Scientist: The target is 50S ribosomal protein L21 from Klebsiella pneumoniae.

Target sequence: MYAVFQSGGKQHRVSEGQTVRLEKLDIATGEAVEFAEVLMIANGEEIKIGVPFVEGGVIKAEVVLTVVARKLKSLSFVVVNTIVSSRAIVSGSLM

Starting minibinder: SNEDRELVREIRRKLRENRDNPRALMLLLEIVIEEVEEEGVDDPEADREIMELIREMREILRRQ

Folding the sequences together gives this model.
Amino acid sequence: MYAVFQSGGKQHRVSEGQTVRLEKLDIATGEAVEFAEVLMIANGEEIKIGVPFVEGGVIKAEVVLTVVARKLKSLSFVVVNTIVSSRAIVSGSLM
Amino acid sequence: SNEDRELVREIRRKLRENRDNPRALMLLLEIVIEEVEEEGVDDPEADREIMELIREMREILRRQ
Repeated sequence: MYAVFQSGGKQHRVSEGQTVRLEKLDIATGEAVEFAEVLMIANGEEIKIGVPFVEGGVIKAEVVLTVVARKLKSLSFVVVNTIVSSRAIVSGSLM
Repeated sequence: SNEDRELVREIRRKLRENRDNPRALMLLLEIVIEEVEEEGVDDPEADREIMELIREMREILRRQ
């Protein structure tokens, strides 16, 4: 299972457990972050394409490291914990 | 240069903050090596300090 999401004006392909480099997030190391701008989700043969975003698609992640220096760039490294594919977002008893 | 010294300070700070976090240290080591290879370090003192910090990070990770 993998997804493509948008952050910092760039698109990132990720799978669960993957660490990715993103443009710096204003979120502390160890804190959770969610990305709702999911462009597509591929789960085996089931493929969802967003127009522009997959409805109900969310990537749940955690910031592992943020670095800031002129030469070191302003980057956040996040680990992708969960890709949510088809959940209802409307308030339900299951959430 | 100021940029080289700022780089040394940032690496040192992140190493200190993440000494007990091997995943964070591995990512720090990777980005530091990449930056040094791509941009270089003009200041000889900063270059020596960065090489020492790289060795320290490798040693910490080796023990784990």

Colleague: All structures and outcomes here are computed predictions, untested by experiment.

Scientist: Does D4Q give the binder better predicted affinity than the starting design has?

Colleague: No, predicted affinity is poorer. Asp4, in the binder's first helix, forms a salt bridge with target Lys71. With neutral glutamine, no reliable complex emerges, suggesting the charge matters.

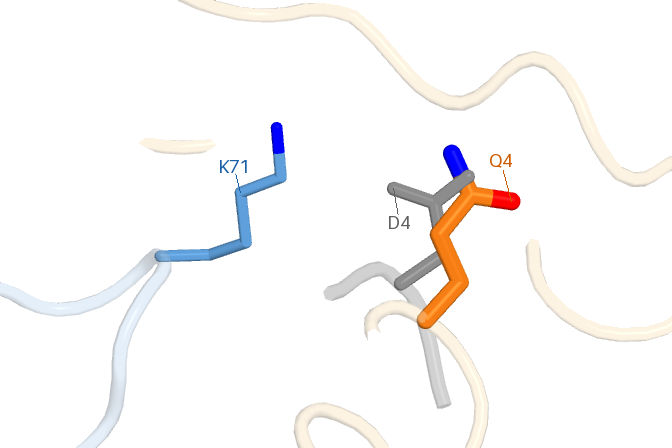
D4Q beside target Lys71, with the old side chain gray, the new one orange and target residues blue. Dashes in these pictures mark polar contacts in a single prediction; the description keeps to bonds found in a majority of the models.

Scientist: If I introduce A24K, does predicted binding go down?

Colleague: Yes, it drops in the prediction. Ala24, in the binder's second helix, just grazes target Val64 and Leu65. Lysine leaves the binding position uncertain, perhaps because it is too long for that spot.

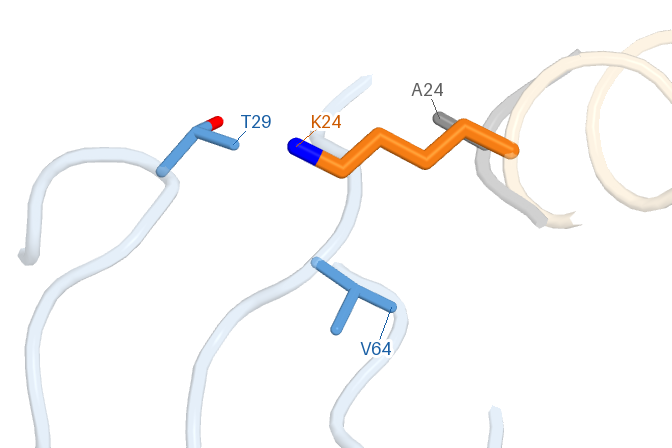
A24K with target Thr29 and Val64.

Scientist: Is the binder expected to be worse after E35R?

Colleague: Yes, it is predicted to bind worse. Binder Glu35, in the second helix, rests against target Lys71 and Leu72. Arginine gives no dependable placement, plausibly because it brings positive charge near that lysine.

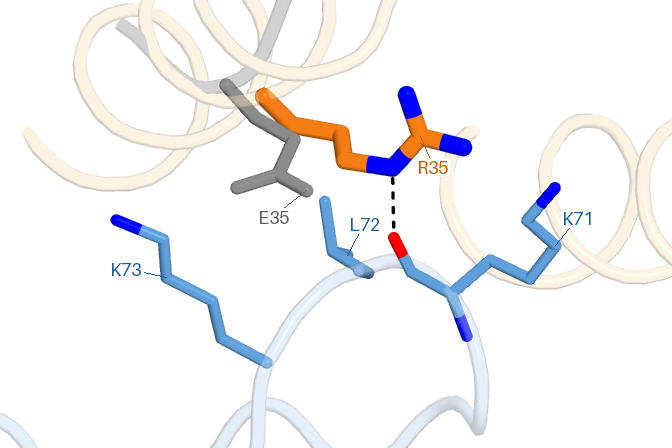
E35R with target Lys71, Leu72 and Lys73.

Scientist: I'm planning to introduce K14E. What happens to binding?

Colleague: Predicted binding decreases. The binder's Lys14 lies along target Leu65 and Val67 and hydrogen-bonds to the Thr66 backbone. Glutamate is shorter and cannot donate that bond, which may explain why no convincing complex forms. The starting sequence remains the working design.

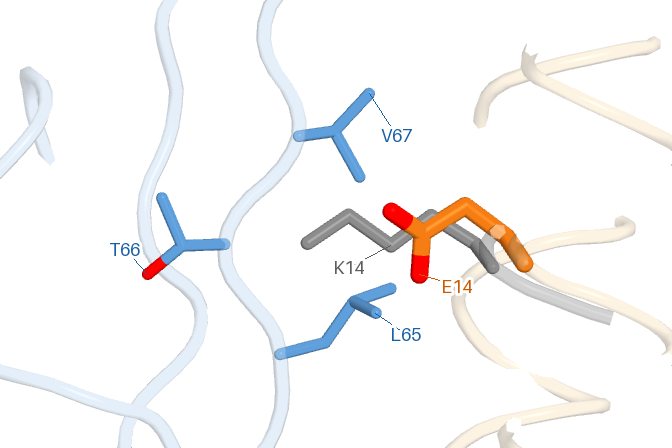
K14E with target Leu65, Thr66 and Val67.

Scientist: What happens to affinity when E3D is introduced?

Colleague: Predicted affinity rises sharply, so this becomes the working design. Binder Glu3 leans on target Arg70 and Lys71, forming a salt bridge with the arginine. The shorter aspartate touches both without that bridge, while binder Glu30 gains one with target Arg21. These changes don't readily explain so large a gain.

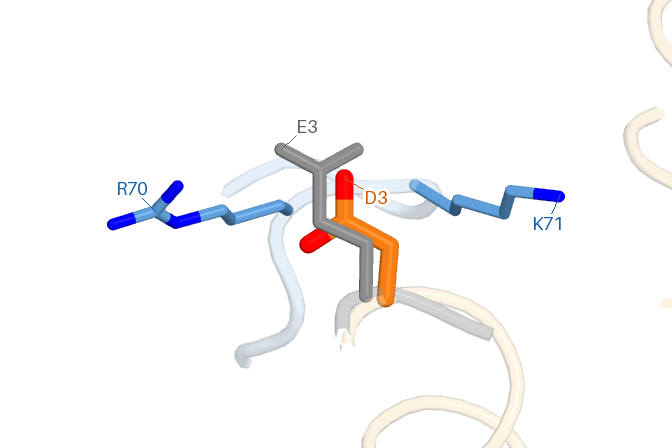
E3D with target Arg70 and Lys71.

Scientist: Does E34F improve on the working design's predicted affinity?

Colleague: No, computed affinity is poorer. Glu34, in the binder's second helix, pairs with target Arg21, whereas phenylalanine finds no lasting contact. Binder Glu30 loses its bridge to Arg21 too, although binder Glu6 gains a hydrogen bond to the target's Arg70 backbone. Arg21 seems to need acidic partners.

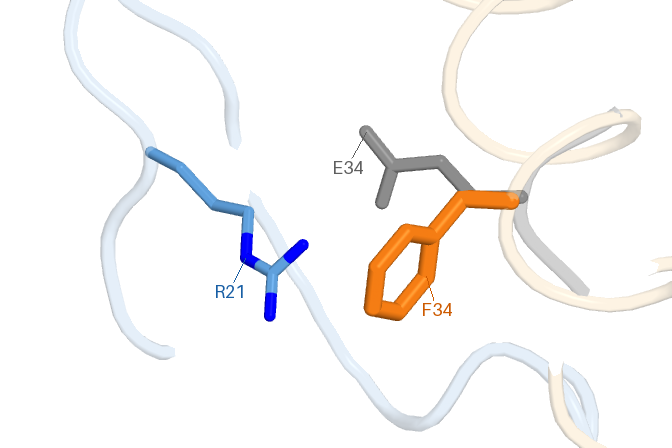
E34F with target Arg21.

Scientist: If I introduce R23K, does binding go down?

Colleague: No, predicted binding holds steady. Binder Arg23 sits against target Val64, as does lysine, probably because both have long hydrocarbon stems. New hydrogen bonds, from Lys23 to target Thr19 and from binder Glu6 to the target's Arg70 backbone, bring no clear benefit. Arg23 stays.

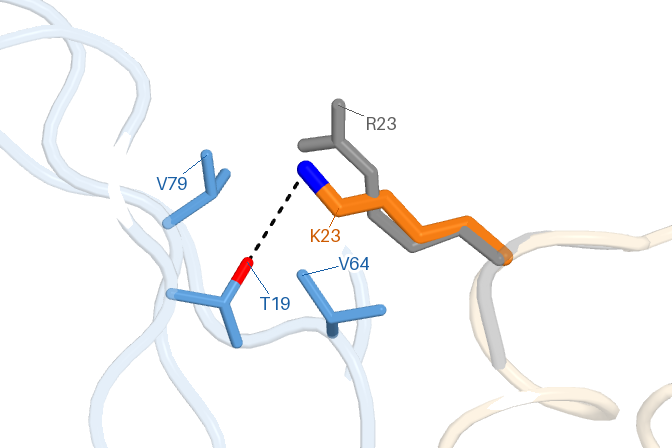
R23K with target Thr19, Val64 and Val79.

Scientist: Is it a worse binder after I31W?

Colleague: Yes, it is modelled to bind worse. Binder Ile31 touches target Phe77, and tryptophan also reaches Val67 and Ala69. But the first helix changes partners: binder Asp4 swaps target Lys71 for Arg70, and binder Asp3 and Glu6 lose contact with target Lys71 and Ala69, respectively. The bulky ring may disturb the wider fit.

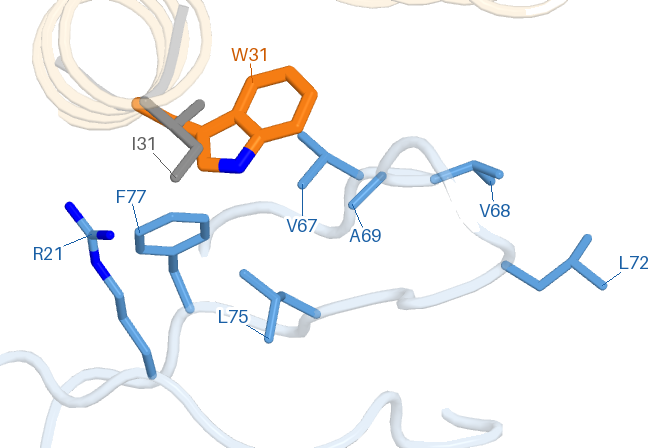
I31W with target residues including Val67, Ala69 and Phe77.

Scientist: I'm planning A24M. What happens to binding?

Colleague: Predicted binding decreases greatly. Replacing the binder's small alanine beside target Val64 and Leu65 leaves no trustworthy arrangement. Methionine is hydrophobic and uncharged, so size looks like the problem it shares with lysine.

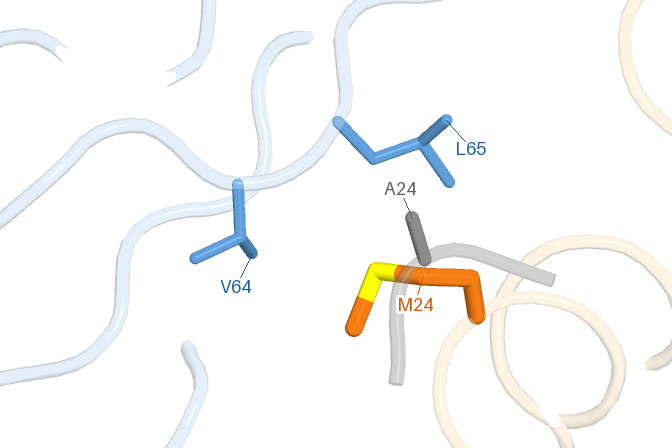
A24M with target Val64 and Leu65.

Scientist: What happens to affinity with E10M?

Colleague: Computed affinity falls steeply. Glu10, in the binder's first helix, lies against target Val68 and Ala69 and hydrogen-bonds to the Val68 backbone. Methionine only brushes that strand, and binder Asp4 again trades target Lys71 for Arg70. The lost hydrogen bond may have been holding the helix in position.

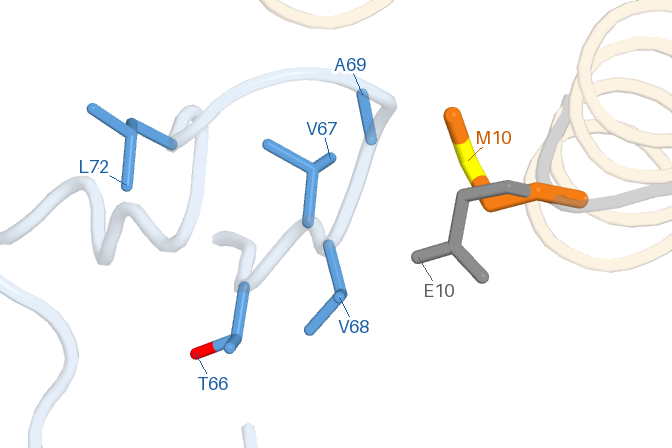
E10M with target Thr66, Val67, Val68, Ala69 and Leu72.

Scientist: Does E10R give better predicted affinity than the working design has?

Colleague: No, predicted affinity is far poorer, with no clear docking position. Arginine is polar, but it cannot take over as a hydrogen-bond acceptor, which is probably glutamate's role at the target's Val68 backbone.

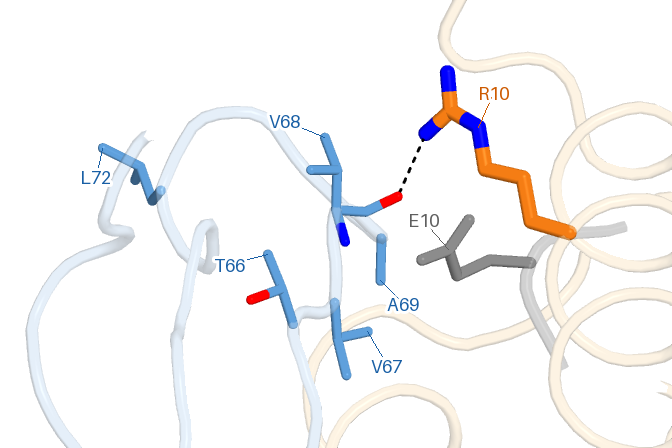
E10R with target Thr66, Val67, Val68, Ala69 and Leu72.

Scientist: If I introduce E35Q, does binding go down?

Colleague: No, predicted binding goes up, and the mutation joins E3D in the working design. Glutamine keeps glutamate's contacts with target Lys71 and Leu72, and binder Glu6 gains a hydrogen bond to the target's Arg70 backbone. That bond also appears in steps without improvement, so it is hardly a full explanation. A neutral side chain of similar size may simply sit more comfortably beside the leucine.

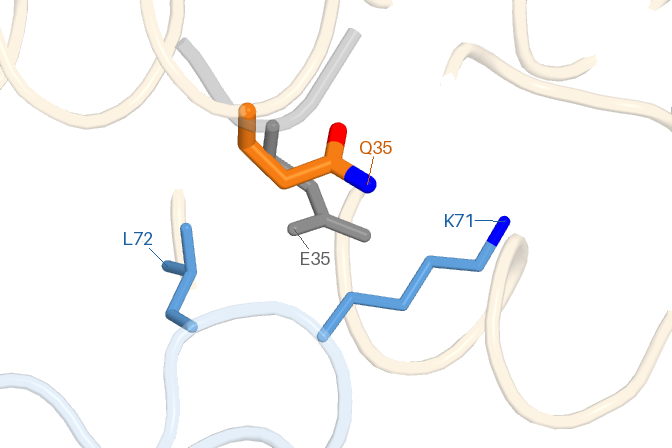
E35Q with target Lys71 and Leu72.

Scientist: Is the binder worse after L28F?

Colleague: Yes, it is expected to bind much worse. Leu28, in the binder's second helix, only skims target Leu65 and Val67, yet phenylalanine leaves the complex poorly defined. Light contact apparently doesn't mean there is room for a rigid ring.

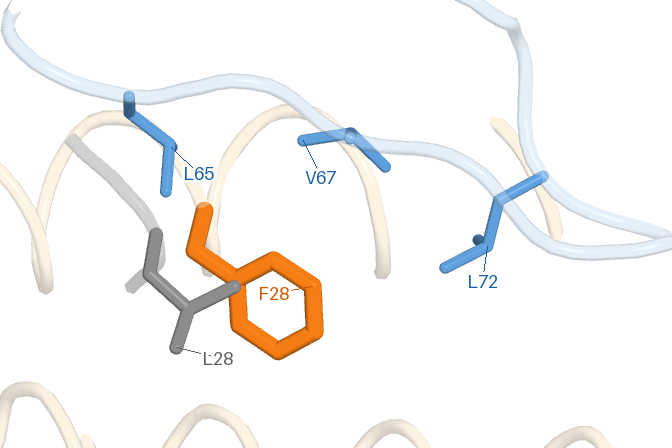
L28F with target Leu65, Val67 and Leu72.

Scientist: I'm planning D3E, restoring the original residue. What happens to binding?

Colleague: Predicted binding stays about the same, so Asp3 remains. In the working design, binder Asp3 now forms a salt bridge with target Arg70. Glutamate loses it but still touches Arg70 and Lys71. With Gln35 in the binder, either acid serves, so aspartate's earlier advantage seems to depend on context.

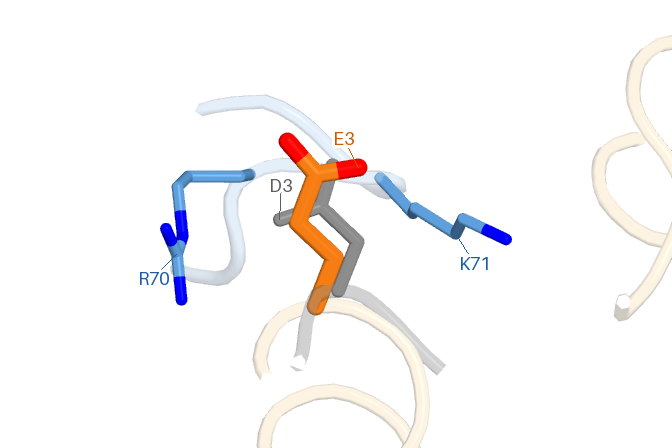
D3E with target Arg70 and Lys71.

Scientist: What happens to affinity when L27D is introduced?

Colleague: Modelled affinity falls. Leu27, in the binder's second helix, nestles against target Thr19, Val64 and Phe77, while aspartate reaches only Phe77. The backbone of binder Gly40 also loses its hydrogen bond to target Lys71. A short, charged side chain probably suits this largely hydrophobic patch poorly.

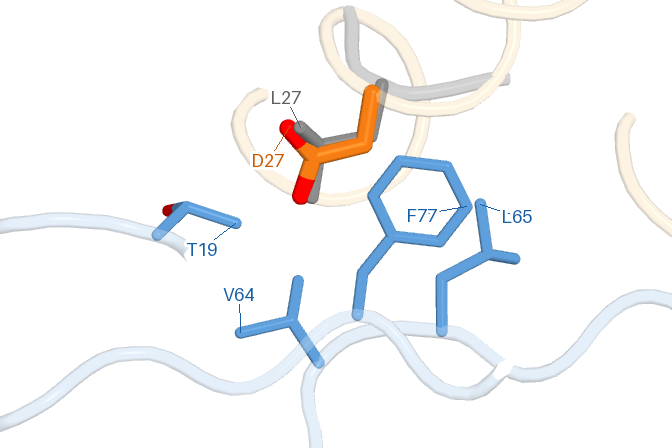
L27D with target Thr19, Val64, Leu65 and Phe77.

Scientist: Does N18Q give better predicted affinity?

Colleague: No, it is predicted to be poorer. Asn18, in the binder's first helix, lightly touches target Thr29, Val64 and Leu65. The longer glutamine brushes just Thr29 and Leu65. So small a contact change doesn't explain the result.

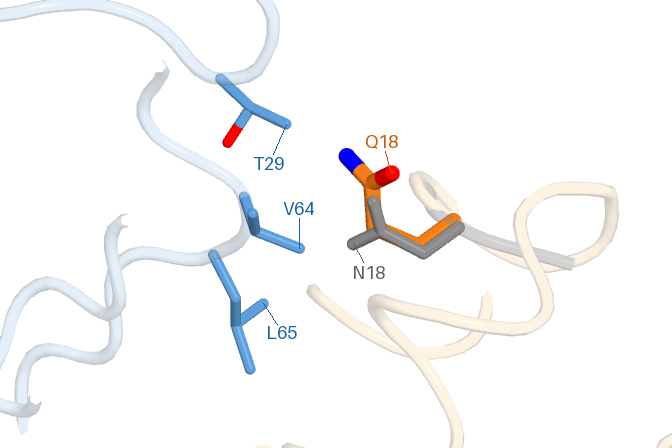
N18Q with target Thr29, Val64 and Leu65.

Scientist: If I introduce D4Q into the current working design, does binding go down?

Colleague: Yes, predicted binding drops sharply. Removing the charge that pairs binder Asp4 with target Lys71 again leaves no reliable complex, even with E3D/E35Q present.

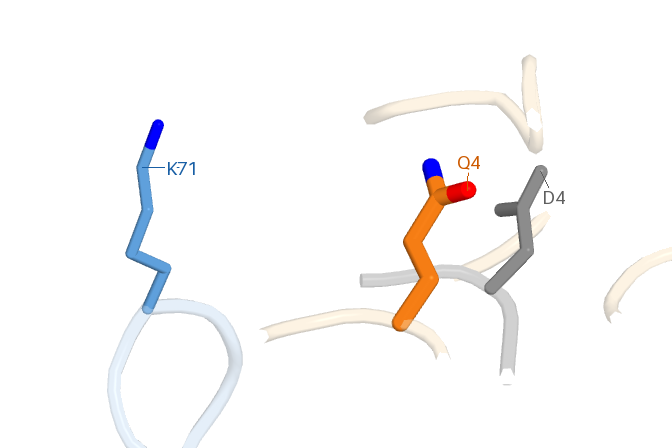
D4Q with target Lys71.

Scientist: Is the current working design a worse binder after A24K?

Colleague: Yes, much worse in the prediction. This time lysine reaches target Val64 and hydrogen-bonds to its backbone, where alanine makes only glancing contact. But binder Glu10, Lys14 and Arg23 lose their contacts with target Ala69, Leu65 and Val64, respectively. Accommodating the long side chain seems to cost more than the new bond returns.

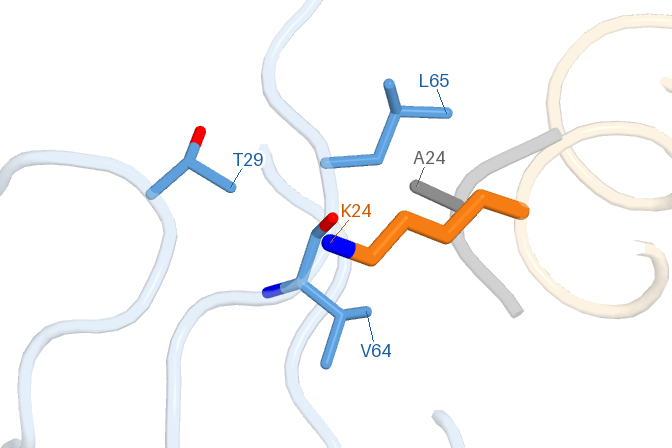
A24K with target Thr29, Val64 and Leu65.

Scientist: I'm planning D4F. What happens to binding?

Colleague: Predicted binding decreases. Phenylalanine rests against target Lys71 but cannot replace aspartate's salt bridge. Binder Glu39 pairs with that lysine instead, while binder Gly40 loses its backbone hydrogen bond to it. As with glutamine, the missing charge at position 4 is the likely cause.

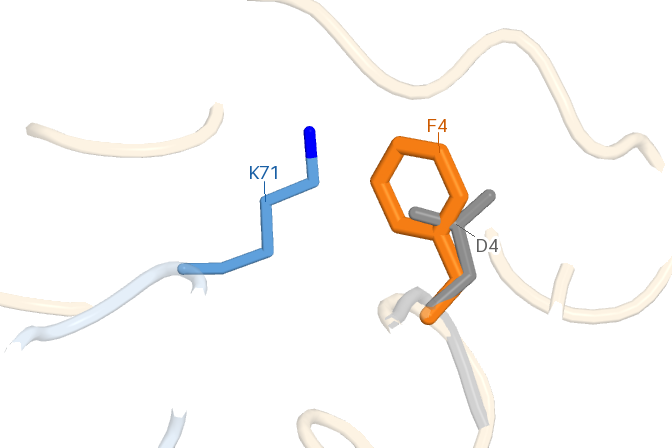
D4F with target Lys71.

Scientist: Which design is best overall?

Colleague: The one carrying E3D/E35Q. It is predicted to bind far better than the start, with a confidently modelled interface.

Final sequence: SNDDRELVREIRRKLRENRDNPRALMLLLEIVIEQVEEEGVDDPEADREIMELIREMREILRRQ

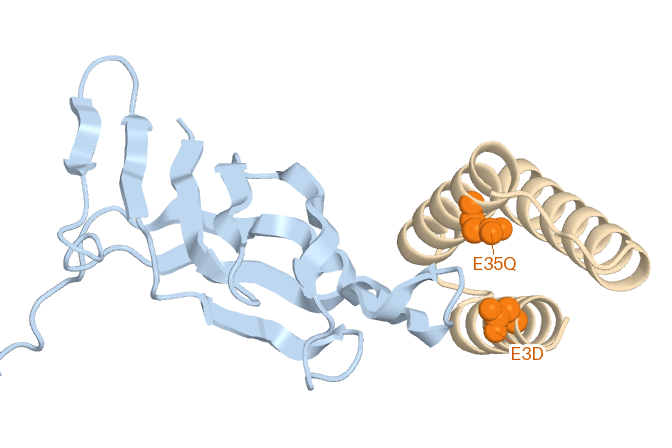
The whole final complex, with the target pale blue, the binder pale orange and the side chains that differ from the start as orange spheres.

Scientist: What does this target want from a binder?

Colleague: The predictions favor acidic partners for its exposed positive charges: binder Asp4 for target Lys71, binder Glu30 and Glu34 for target Arg21, and binder Asp3 and Glu6 near target Arg70. Either acid serves at position 3 once Gln35 is present.

They also favor hydrogen bonds to the target's backbone, from binder Glu10 to Val68 and binder Lys14 to Thr66. In the binder's second helix, hydrophobic Leu27 and Ile31 suit the patch around target Phe77, position 23 accepts arginine or lysine, and neutral Gln35 does best beside target Lys71 and Leu72.

The predictions argue against removing the charge at binder position 4 or 34, replacing Glu10 or Lys14, or putting an acid at 27 or arginine at 35. They also discourage enlarging binder Asn18, Ala24, Leu28 or Ile31, even where a bigger side chain makes new contacts.